User: What surface does this antibody Fv cover on its target, an N-acetyltransferase from the Terrabacteria group?

Target: MEFIQEENKIYLNDENNHMLAVVTFPKLQDNMVNIDHTFVDPSLRGQGVAGKLMEAAVAYFRSNGLKAKPTCSYAVKWFSEHPEYNDVLM

Starting design: VH: QVQLVQSGAEVKKPGSSVKVSCKASGYTSTRYTFSWVRQAPGQGLEWIGGIFPSLDLTNYNAKFQGRVTITVDKSTTTAYMELSSLRSEDTAVYFCARFGYSYGGTEEEVWGQGTTVTVSS VL: DIQMTQSPSSLSASVGDRVTITCKASQSIGNKLAWYQQKPGKAPKFLIYAASKLQSGVPDRFSGSGSGTDFTLTISSLQPEDFATYFCQQDGFSPLTFGQGTKLEIK

Backbone model:
């Protein structure tokens, strides 16, 4: 699965540039981001895209020395279930 | 109105493969996921995997240990599920289902009629 | 894998009864819970998604509630066509998993 990565979001578009999924993490302060929103289009039910977005976000944070504060409900729950990624939590 | 029509019943020997088709009619959008679910006689429902055709994105239940391949022919809007190395416990009715397309609206999920696959010696 | 456990496994009821079926997930799935109806020899019929939202064309005697791990399907006044097996299904985590089913029989 090939996500598109920007400074403050990672997302997936269809071939017509409609956004199918996104995780956003606006800058909170130097080297810190707030994971404040996730969205997955209903047409992707069963594809596990939300979890894959979180993994992609963690890889991005690790590569860039970023710490994250999860505030959206999906992200909070996801990190609680995946303590192996606690290294990116602020 | 979308309809899903599946291929006919199959009788197979252990160790062989089966390829089930699922043709969608009445709608041609690529913004949907085809899923495959099976039901053994007298048993519950088991998800096999799915494909999102516009990105050729597949996701499989690890239980099938790489024995399953799900594809779509976009020109005919036909999904396929191929299951190899068949065993007697693969005897089931195989359903395809297609999730709806809409952006944030209510969706109609559509199911095919099912394809009976019997694996016997 | 997330185990979905339904209760009861079967029940008998009369036309006009209020029926409640429960579904418990082995870990939190938020609101990513669907309900299906299946009659013998037929494909499942999608009833409810996102725990509580009715699919188009589903009668409003059907309702769903719950979040997290505990979910309920309610039929407020049972009709003859409602005798079937009901399945819950989580769609928040891969692999997708179904409950074992609840068979609703005529008394």
């Amino acid at each position: 699965m090939e996500f598109i990565q920007e400074e403050n979001k990672i997302y997936l578009n269809d071939e017509n540039n409609h956004m199918l999924a996104v995780v956003t993490f606006p800058k909170l302060q130097d080297n810190m981001v707030n994971i404040d929103h996730t969205f997955v289009d209903p047409s992707l039910r069963g594809q596990g895209v939300a979890g894959k977005l979180m993994e992609a976000a963690v890889a991005y944070f690790r590569s860039n020395g970023l710490k994250a504060k999860p505030t959206c409900s999906y992200a909070v729950k996801w990190f609680s279930e995946h303590p192996e990624y606690n290294d990116v939590l602020m | 109105q979308v309809q899903l029509v599946q291929s006919g019943a199959e009788v197979k020997k252990p160790g062989s493969s089966v390829k089930v088709s699922c043709k969608a009619s009445g709608y041609t959008s690529t913004r949907y996921t085809f899923s495959w679910v099976r039901q053994a006689p007298g048993q519950g429902l088991e998800w096999i995997g799915g494909i999102f055709p516009s990105l050729d994105l597949t996701n499989y239940n690890a239980k099938f240990q790489g024995r399953v391949t799900i594809t779509v022919d976009k020109s005919t809007t036909t999904a396929y599920m191929e299951l190899s190395s068949l065993r007697s416990e693969d005897t089931a009715v195989y359903f395809c289902a297609r999730f709806g397309y809409s952006y944030g609206g209510t969706e109609e999920e559509v199911w095919g009629q099912g394809t009976t696959v019997t694996v016997s010696s | 894998d997330i185990q979905m456990t339904q209760s009861p496994s079967s029940l008998s009821a009369s036309v006009g009864d209020r029926v409640t079926i429960t579904c418990k997930a082995s870990q939190s799935i938020g609101n990513k819970l669907a309900w299906y109806q299946q009659k013998p020899g037929k494909a499942p019929k999608f009833l409810i998604y996102a725990a509580s939202k009715l699919q188009s064309g589903v009668p409003d005697r059907f309702s769903g509630s719950g979040s997290g791990t505990d979910f309920t399907l309610t039929i407020s006044s049972l009709q003859p066509e409602d005798f079937a097996t009901y399945f819950c299904q989580q769609d928040g985590f891969s692999p997708l998993t179904f409950g074992q089913g609840t068979k609703l029989e005529i008394k």

Advisor: Mainly D41 to Q47, a short helix and its flanking loops, plus a hydrophobic patch around L12 and L20. Target R45 forms salt bridges with both HC E109 and LC D91. HC and LC mark the binder's heavy and light chains, residues without either label are the target's, and numbering is sequential along each chain. All structures and binding effects here are computed, not measured.

User: HC R31, in CDR-H1, forms a salt bridge with target D41. How is binding affected by HC R31F?

Advisor: Negatively, the prediction says. No reliable binding pose emerges, probably because a neutral ring cannot replace arginine's charge pairing with D41.

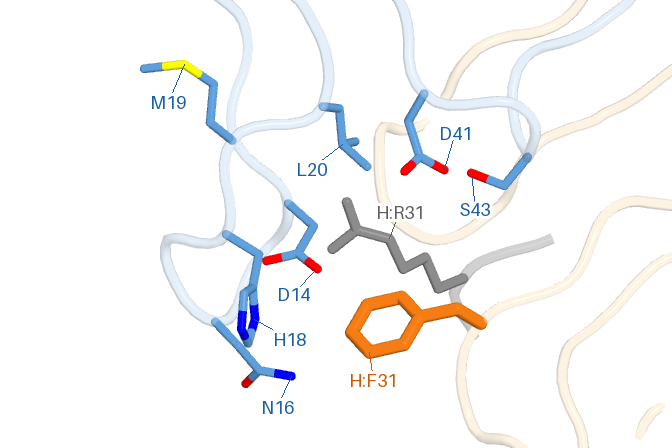
HC R31F laid onto the earlier pose, with the old side chain gray, the new one orange and target residues, including L20 and D41, blue. The close-ups each come from a single predicted structure, whose polar contacts are dashed; the text follows the consensus of the predictions, so the two can differ.

User: HC F99, in CDR-H3, rests against target R45. Could HC F99Y cost the binder some grip?

Advisor: No, the predicted grip tightens. Tyrosine keeps R45 and also reaches P42, while HC Y101 gains contact with D41. The added hydroxyl seemingly extends the ring's reach without spoiling its fit. This becomes the best design so far.

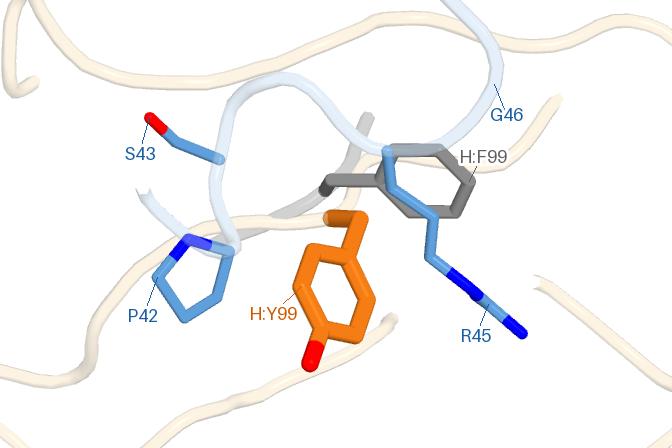
HC F99Y beside target P42, S43, R45 and G46.

User: With that tyrosine against P42 and R45, is HC Y99L a gain or a loss?

Advisor: A large predicted loss, with no dependable pose. Shorter, branched leucine probably cannot offer R45 the flat face of an aromatic ring.

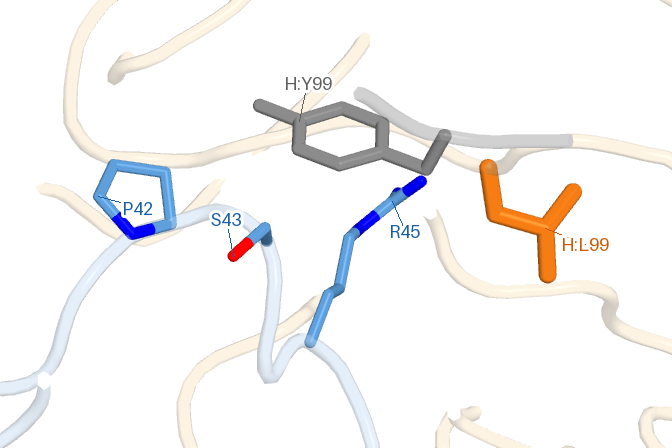
HC Y99L laid onto the earlier pose, near target P42, S43 and R45.

User: HC T33, in CDR-H1, hydrogen-bonds to the backbone of target S43. With HC T33S, is binding tightened or loosened?

Advisor: Greatly loosened, by the look of the prediction, and the pose becomes uncertain. Serine retains a hydroxyl, so threonine's methyl may matter for filling space or orienting that bond.

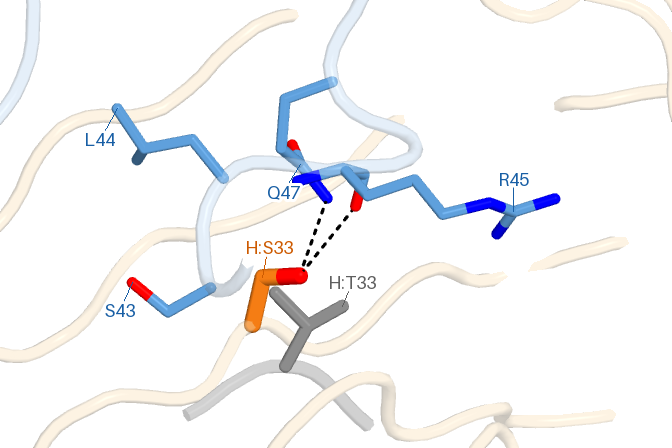
HC T33S with target S43, L44, R45 and Q47.

User: LC A34, in CDR-L1, only grazes target R45. What does LC A34W do to predicted binding?

Advisor: Decline, and a steep one. No convincing complex forms, perhaps because tryptophan crowds the space R45 occupies.

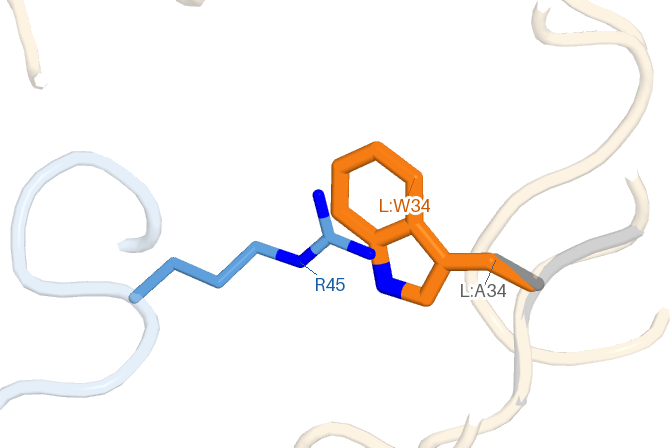
LC A34W laid onto the earlier pose, beside target R45.

User: LC S94, in CDR-L3, brushes target G46. How is binding affected by LC S94N?

Advisor: Very negatively, as modelled. The binder finds no settled placement. Asparagine may be too bulky beside this loop, though so faint a contact hardly explains the size of the loss.

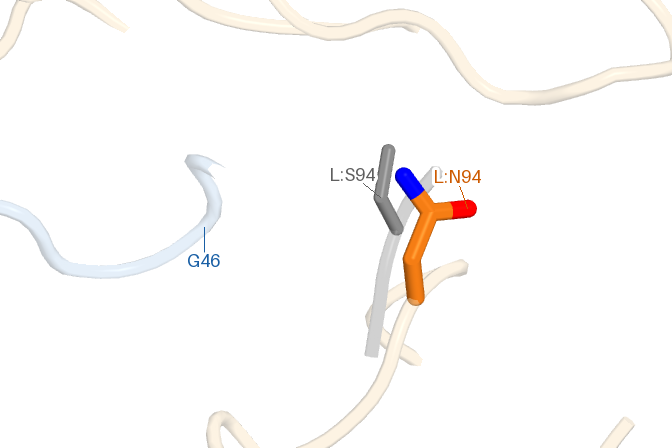
LC S94N beside target G46.

User: HC T58, in CDR-H2, lightly touches target Q47. Could HC T58L weaken the grip?

Advisor: Yes, the computed grip loosens. Leucine touches Q47 just as lightly, so the contacts leave this unexplained.

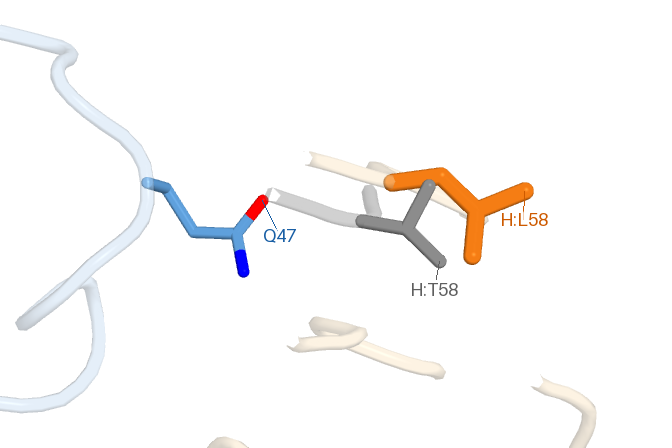
HC T58L beside target Q47.

User: HC G50, also in CDR-H2, hydrogen-bonds through its backbone to target Q47. Is HC G50Q a gain or a loss?

Advisor: A predicted loss. Glutamine bonds to the R45 backbone and leans on Q47, but the original bond goes. So do the contacts of HC W47 with G46 and HC F52 with Q47, and the bond from HC Y101 to D41. Fitting a side chain here apparently disturbs the surrounding interface.

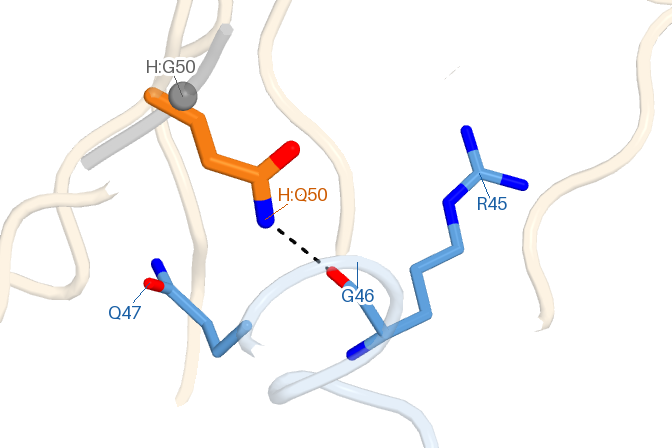
HC G50Q with target R45, G46 and Q47.

User: Nearby, HC N59 hydrogen-bonds to the target's G46 backbone and lies against Q47. Does HC N59I tighten or loosen binding?

Advisor: It is expected to loosen it sharply. No trustworthy pose remains, plausibly because isoleucine's side chain offers the loop backbone no hydrogen bond.

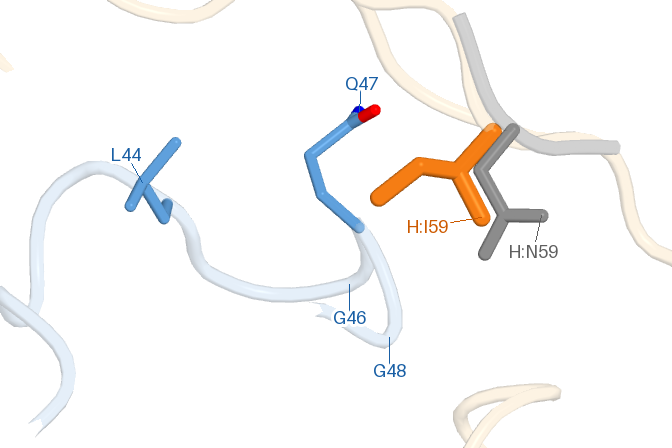
HC N59I laid onto the earlier pose, near target G46, Q47 and G48.

User: HC E107, in CDR-H3, sits against target P42. What is the predicted consequence of HC E107F?

Advisor: Improvement. Phenylalanine covers both P42 and S43, and a nonpolar ring probably suits proline better than a carboxylate does. HC Y99 trades its P42 contact for a hydrogen bond to the R45 backbone, and HC L55 reaches L20, although LC Y36 and LC Q89 lose their bonds to R45. The change joins HC F99Y in the best design so far.

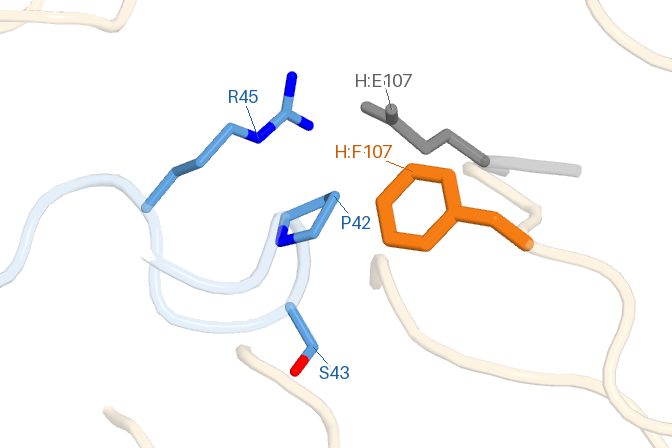
HC E107F with target P42, S43 and R45.

User: HC T33 still bonds to the S43 backbone. How is binding affected by HC T33A?

Advisor: Negatively, in the prediction. Alanine loses the bond and scarcely reaches S43, and HC Y101 and HC F107 lose contact with it too. Together with the serine round, this suggests that both threonine's hydroxyl and its methyl count.

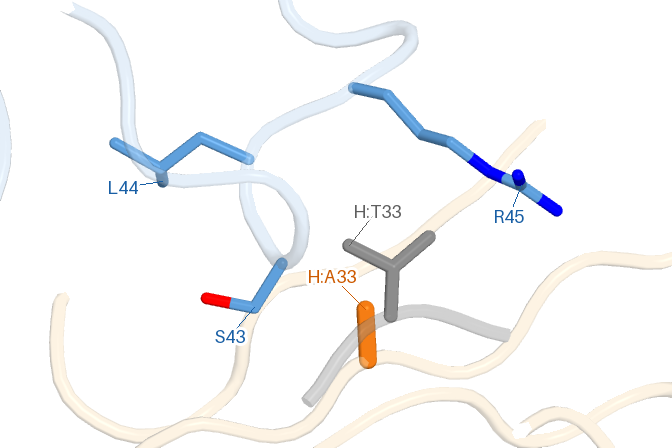
HC T33A with target S43, L44 and R45.

User: HC Y99 now lies against S43 and R45 and bonds to the R45 backbone. Could reverting it with HC Y99F cost some grip?

Advisor: Yes, the modelled grip loosens. Phenylalanine keeps both packing contacts but lacks the hydrogen bond, which points to the hydroxyl as tyrosine's advantage.

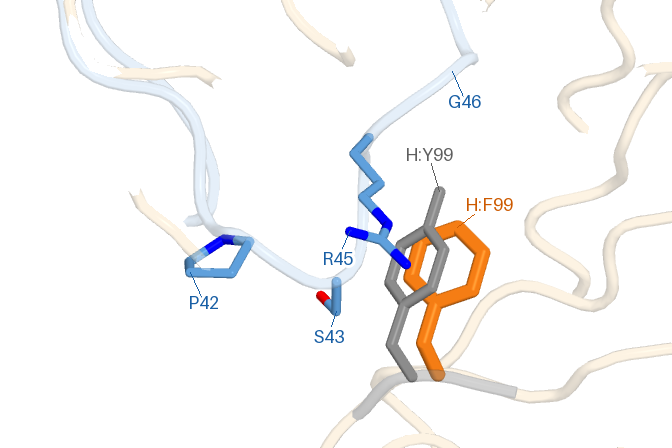
HC Y99F with target P42, S43, R45 and G46.

User: Is HC Y99E, replacing the same tyrosine at S43 and R45, a gain or a loss?

Advisor: A heavy loss, as computed. Glutamate touches R45 and forms a salt bridge with it, and LC Y36 and LC Q89 regain their bonds to it, but the S43 contact and backbone bond disappear. With two acidic partners already serving R45, a third probably adds too little to replace the ring.

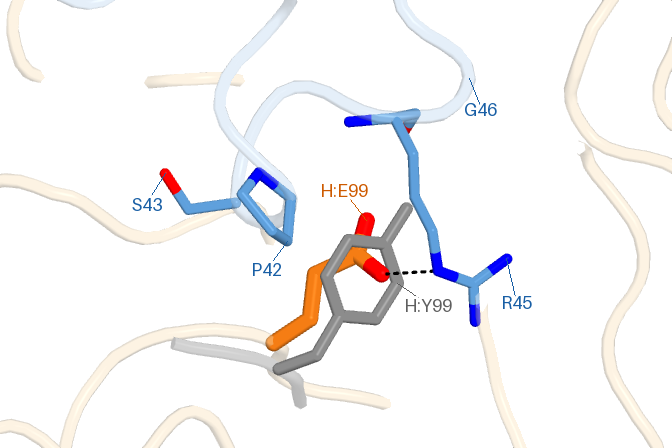
HC Y99E with target P42, S43, R45 and G46.

User: HC N59 bonds to the G46 backbone, touches Q47 and bonds to Q47 through its own backbone. With HC N59T, is binding tightened or loosened?

Advisor: Loosened, going by the prediction. Threonine keeps the Q47 contacts and adds another hydrogen bond there, but lets go of G46. As with isoleucine, the missing link to G46 is the likely cost.

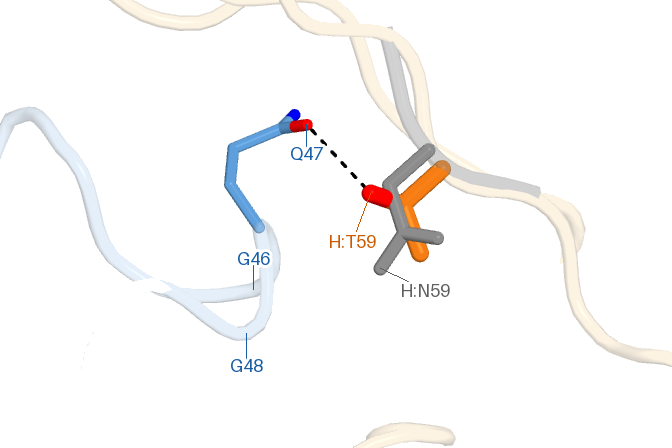
HC N59T with target G46, Q47 and G48.

User: Back at the tyrosine against S43 and R45, what verdict describes the effect of HC Y99H?

Advisor: Decline, predicted to be large. Histidine touches both residues and bonds to both backbones, while HC F107 loses S43. Hydrogen bonds alone seem insufficient, and the smaller, more polar ring may fill the site poorly.

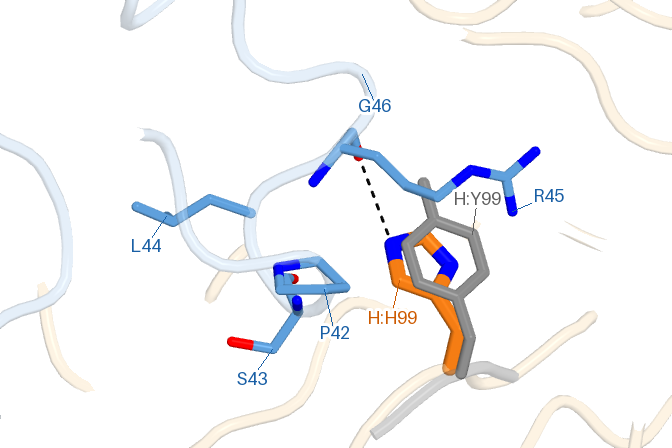
HC Y99H with target P42 through G46.

User: LC F93, in CDR-L3, rests on target Y74. How is binding affected by LC F93E?

Advisor: Positively, as modelled. Glutamate gives up Y74 for a salt bridge with K77, on another target helix, and the backbone of LC S28 also bonds to K77. These gains apparently outweigh any repulsion from nearby E81. The change is carried into the best design so far.

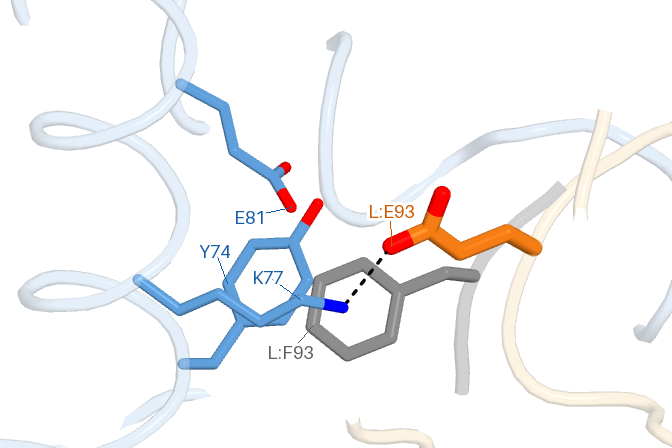
LC F93E with target Y74, K77 and E81.

User: HC Y101, in CDR-H3, hydrogen-bonds to target D41 and lies against D41 and S43. Could HC Y101K cost some grip?

Advisor: Yes, the predicted grip loosens greatly, leaving no clear pose. Lysine could in principle pair with D41, but probably cannot reproduce the ring's packing and the placement of its hydroxyl.

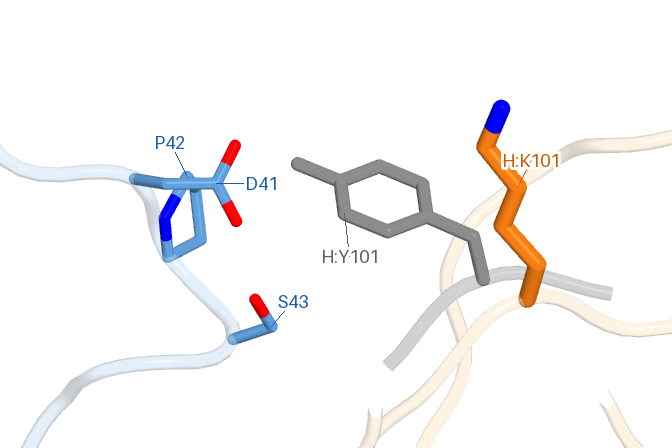
HC Y101K laid onto the earlier pose, near target D41, P42 and S43.

User: HC Y103, in the same loop, makes no consistent target contact. Is HC Y103R a gain or a loss?

Advisor: A predicted loss. Arginine finds no lasting partner either, while HC R31 gains packing and a hydrogen bond with H18. The contacts don't account for the decline.

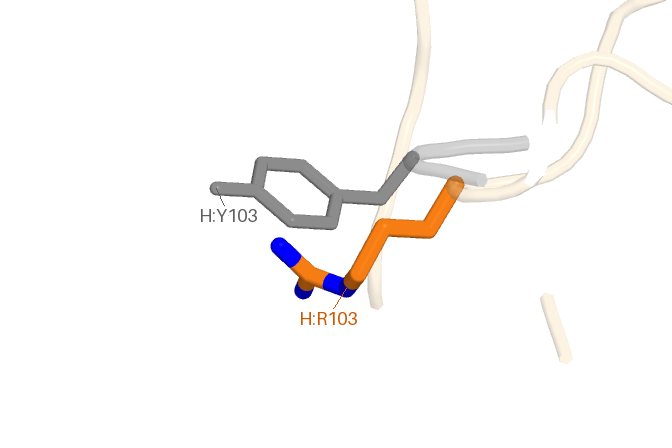
HC Y103R, with no target residue close enough to be drawn.

User: Which design is best overall?

Advisor: The one combining HC F99Y/E107F with LC F93E. It is predicted to bind far better than the start, with a confidently modelled interface.

Final design: VH: QVQLVQSGAEVKKPGSSVKVSCKASGYTSTRYTFSWVRQAPGQGLEWIGGIFPSLDLTNYNAKFQGRVTITVDKSTTTAYMELSSLRSEDTAVYFCARYGYSYGGTFEEVWGQGTTVTVSS VL: DIQMTQSPSSLSASVGDRVTITCKASQSIGNKLAWYQQKPGKAPKFLIYAASKLQSGVPDRFSGSGSGTDFTLTISSLQPEDFATYFCQQDGESPLTFGQGTKLEIK

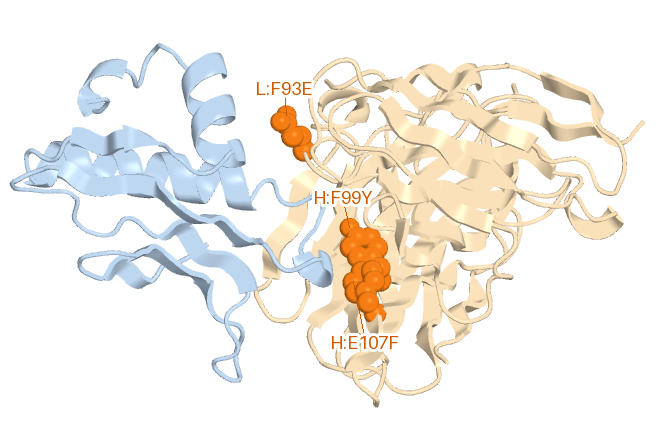
The whole final complex, with the target pale blue, the binder pale orange and the side chains that differ from the start as orange spheres.

User: What does this target want from a binder?

Advisor: The predictions favor aromatic rings around the target's D41 to R45 stretch: tyrosine at HC 99 and HC 101, and phenylalanine at HC 107. They favor polar side chains that reach the target backbone, HC T33 for S43 and HC N59 for G46, and complementary charges, HC R31 for D41 and LC E93 for K77. The modelled interface also holds R45 with HC E109 and LC D91, and covers the hydrophobic patch with HC F52 and HC L55, though no round varies these.

The predictions disfavor added bulk at HC G50, LC A34 and LC S94, beside the target's R45 to Q47 loop, and, for unclear reasons, HC T58L and HC Y103R. They also weigh strongly against giving up a well-seated tyrosine for an extra salt bridge or hydrogen bond.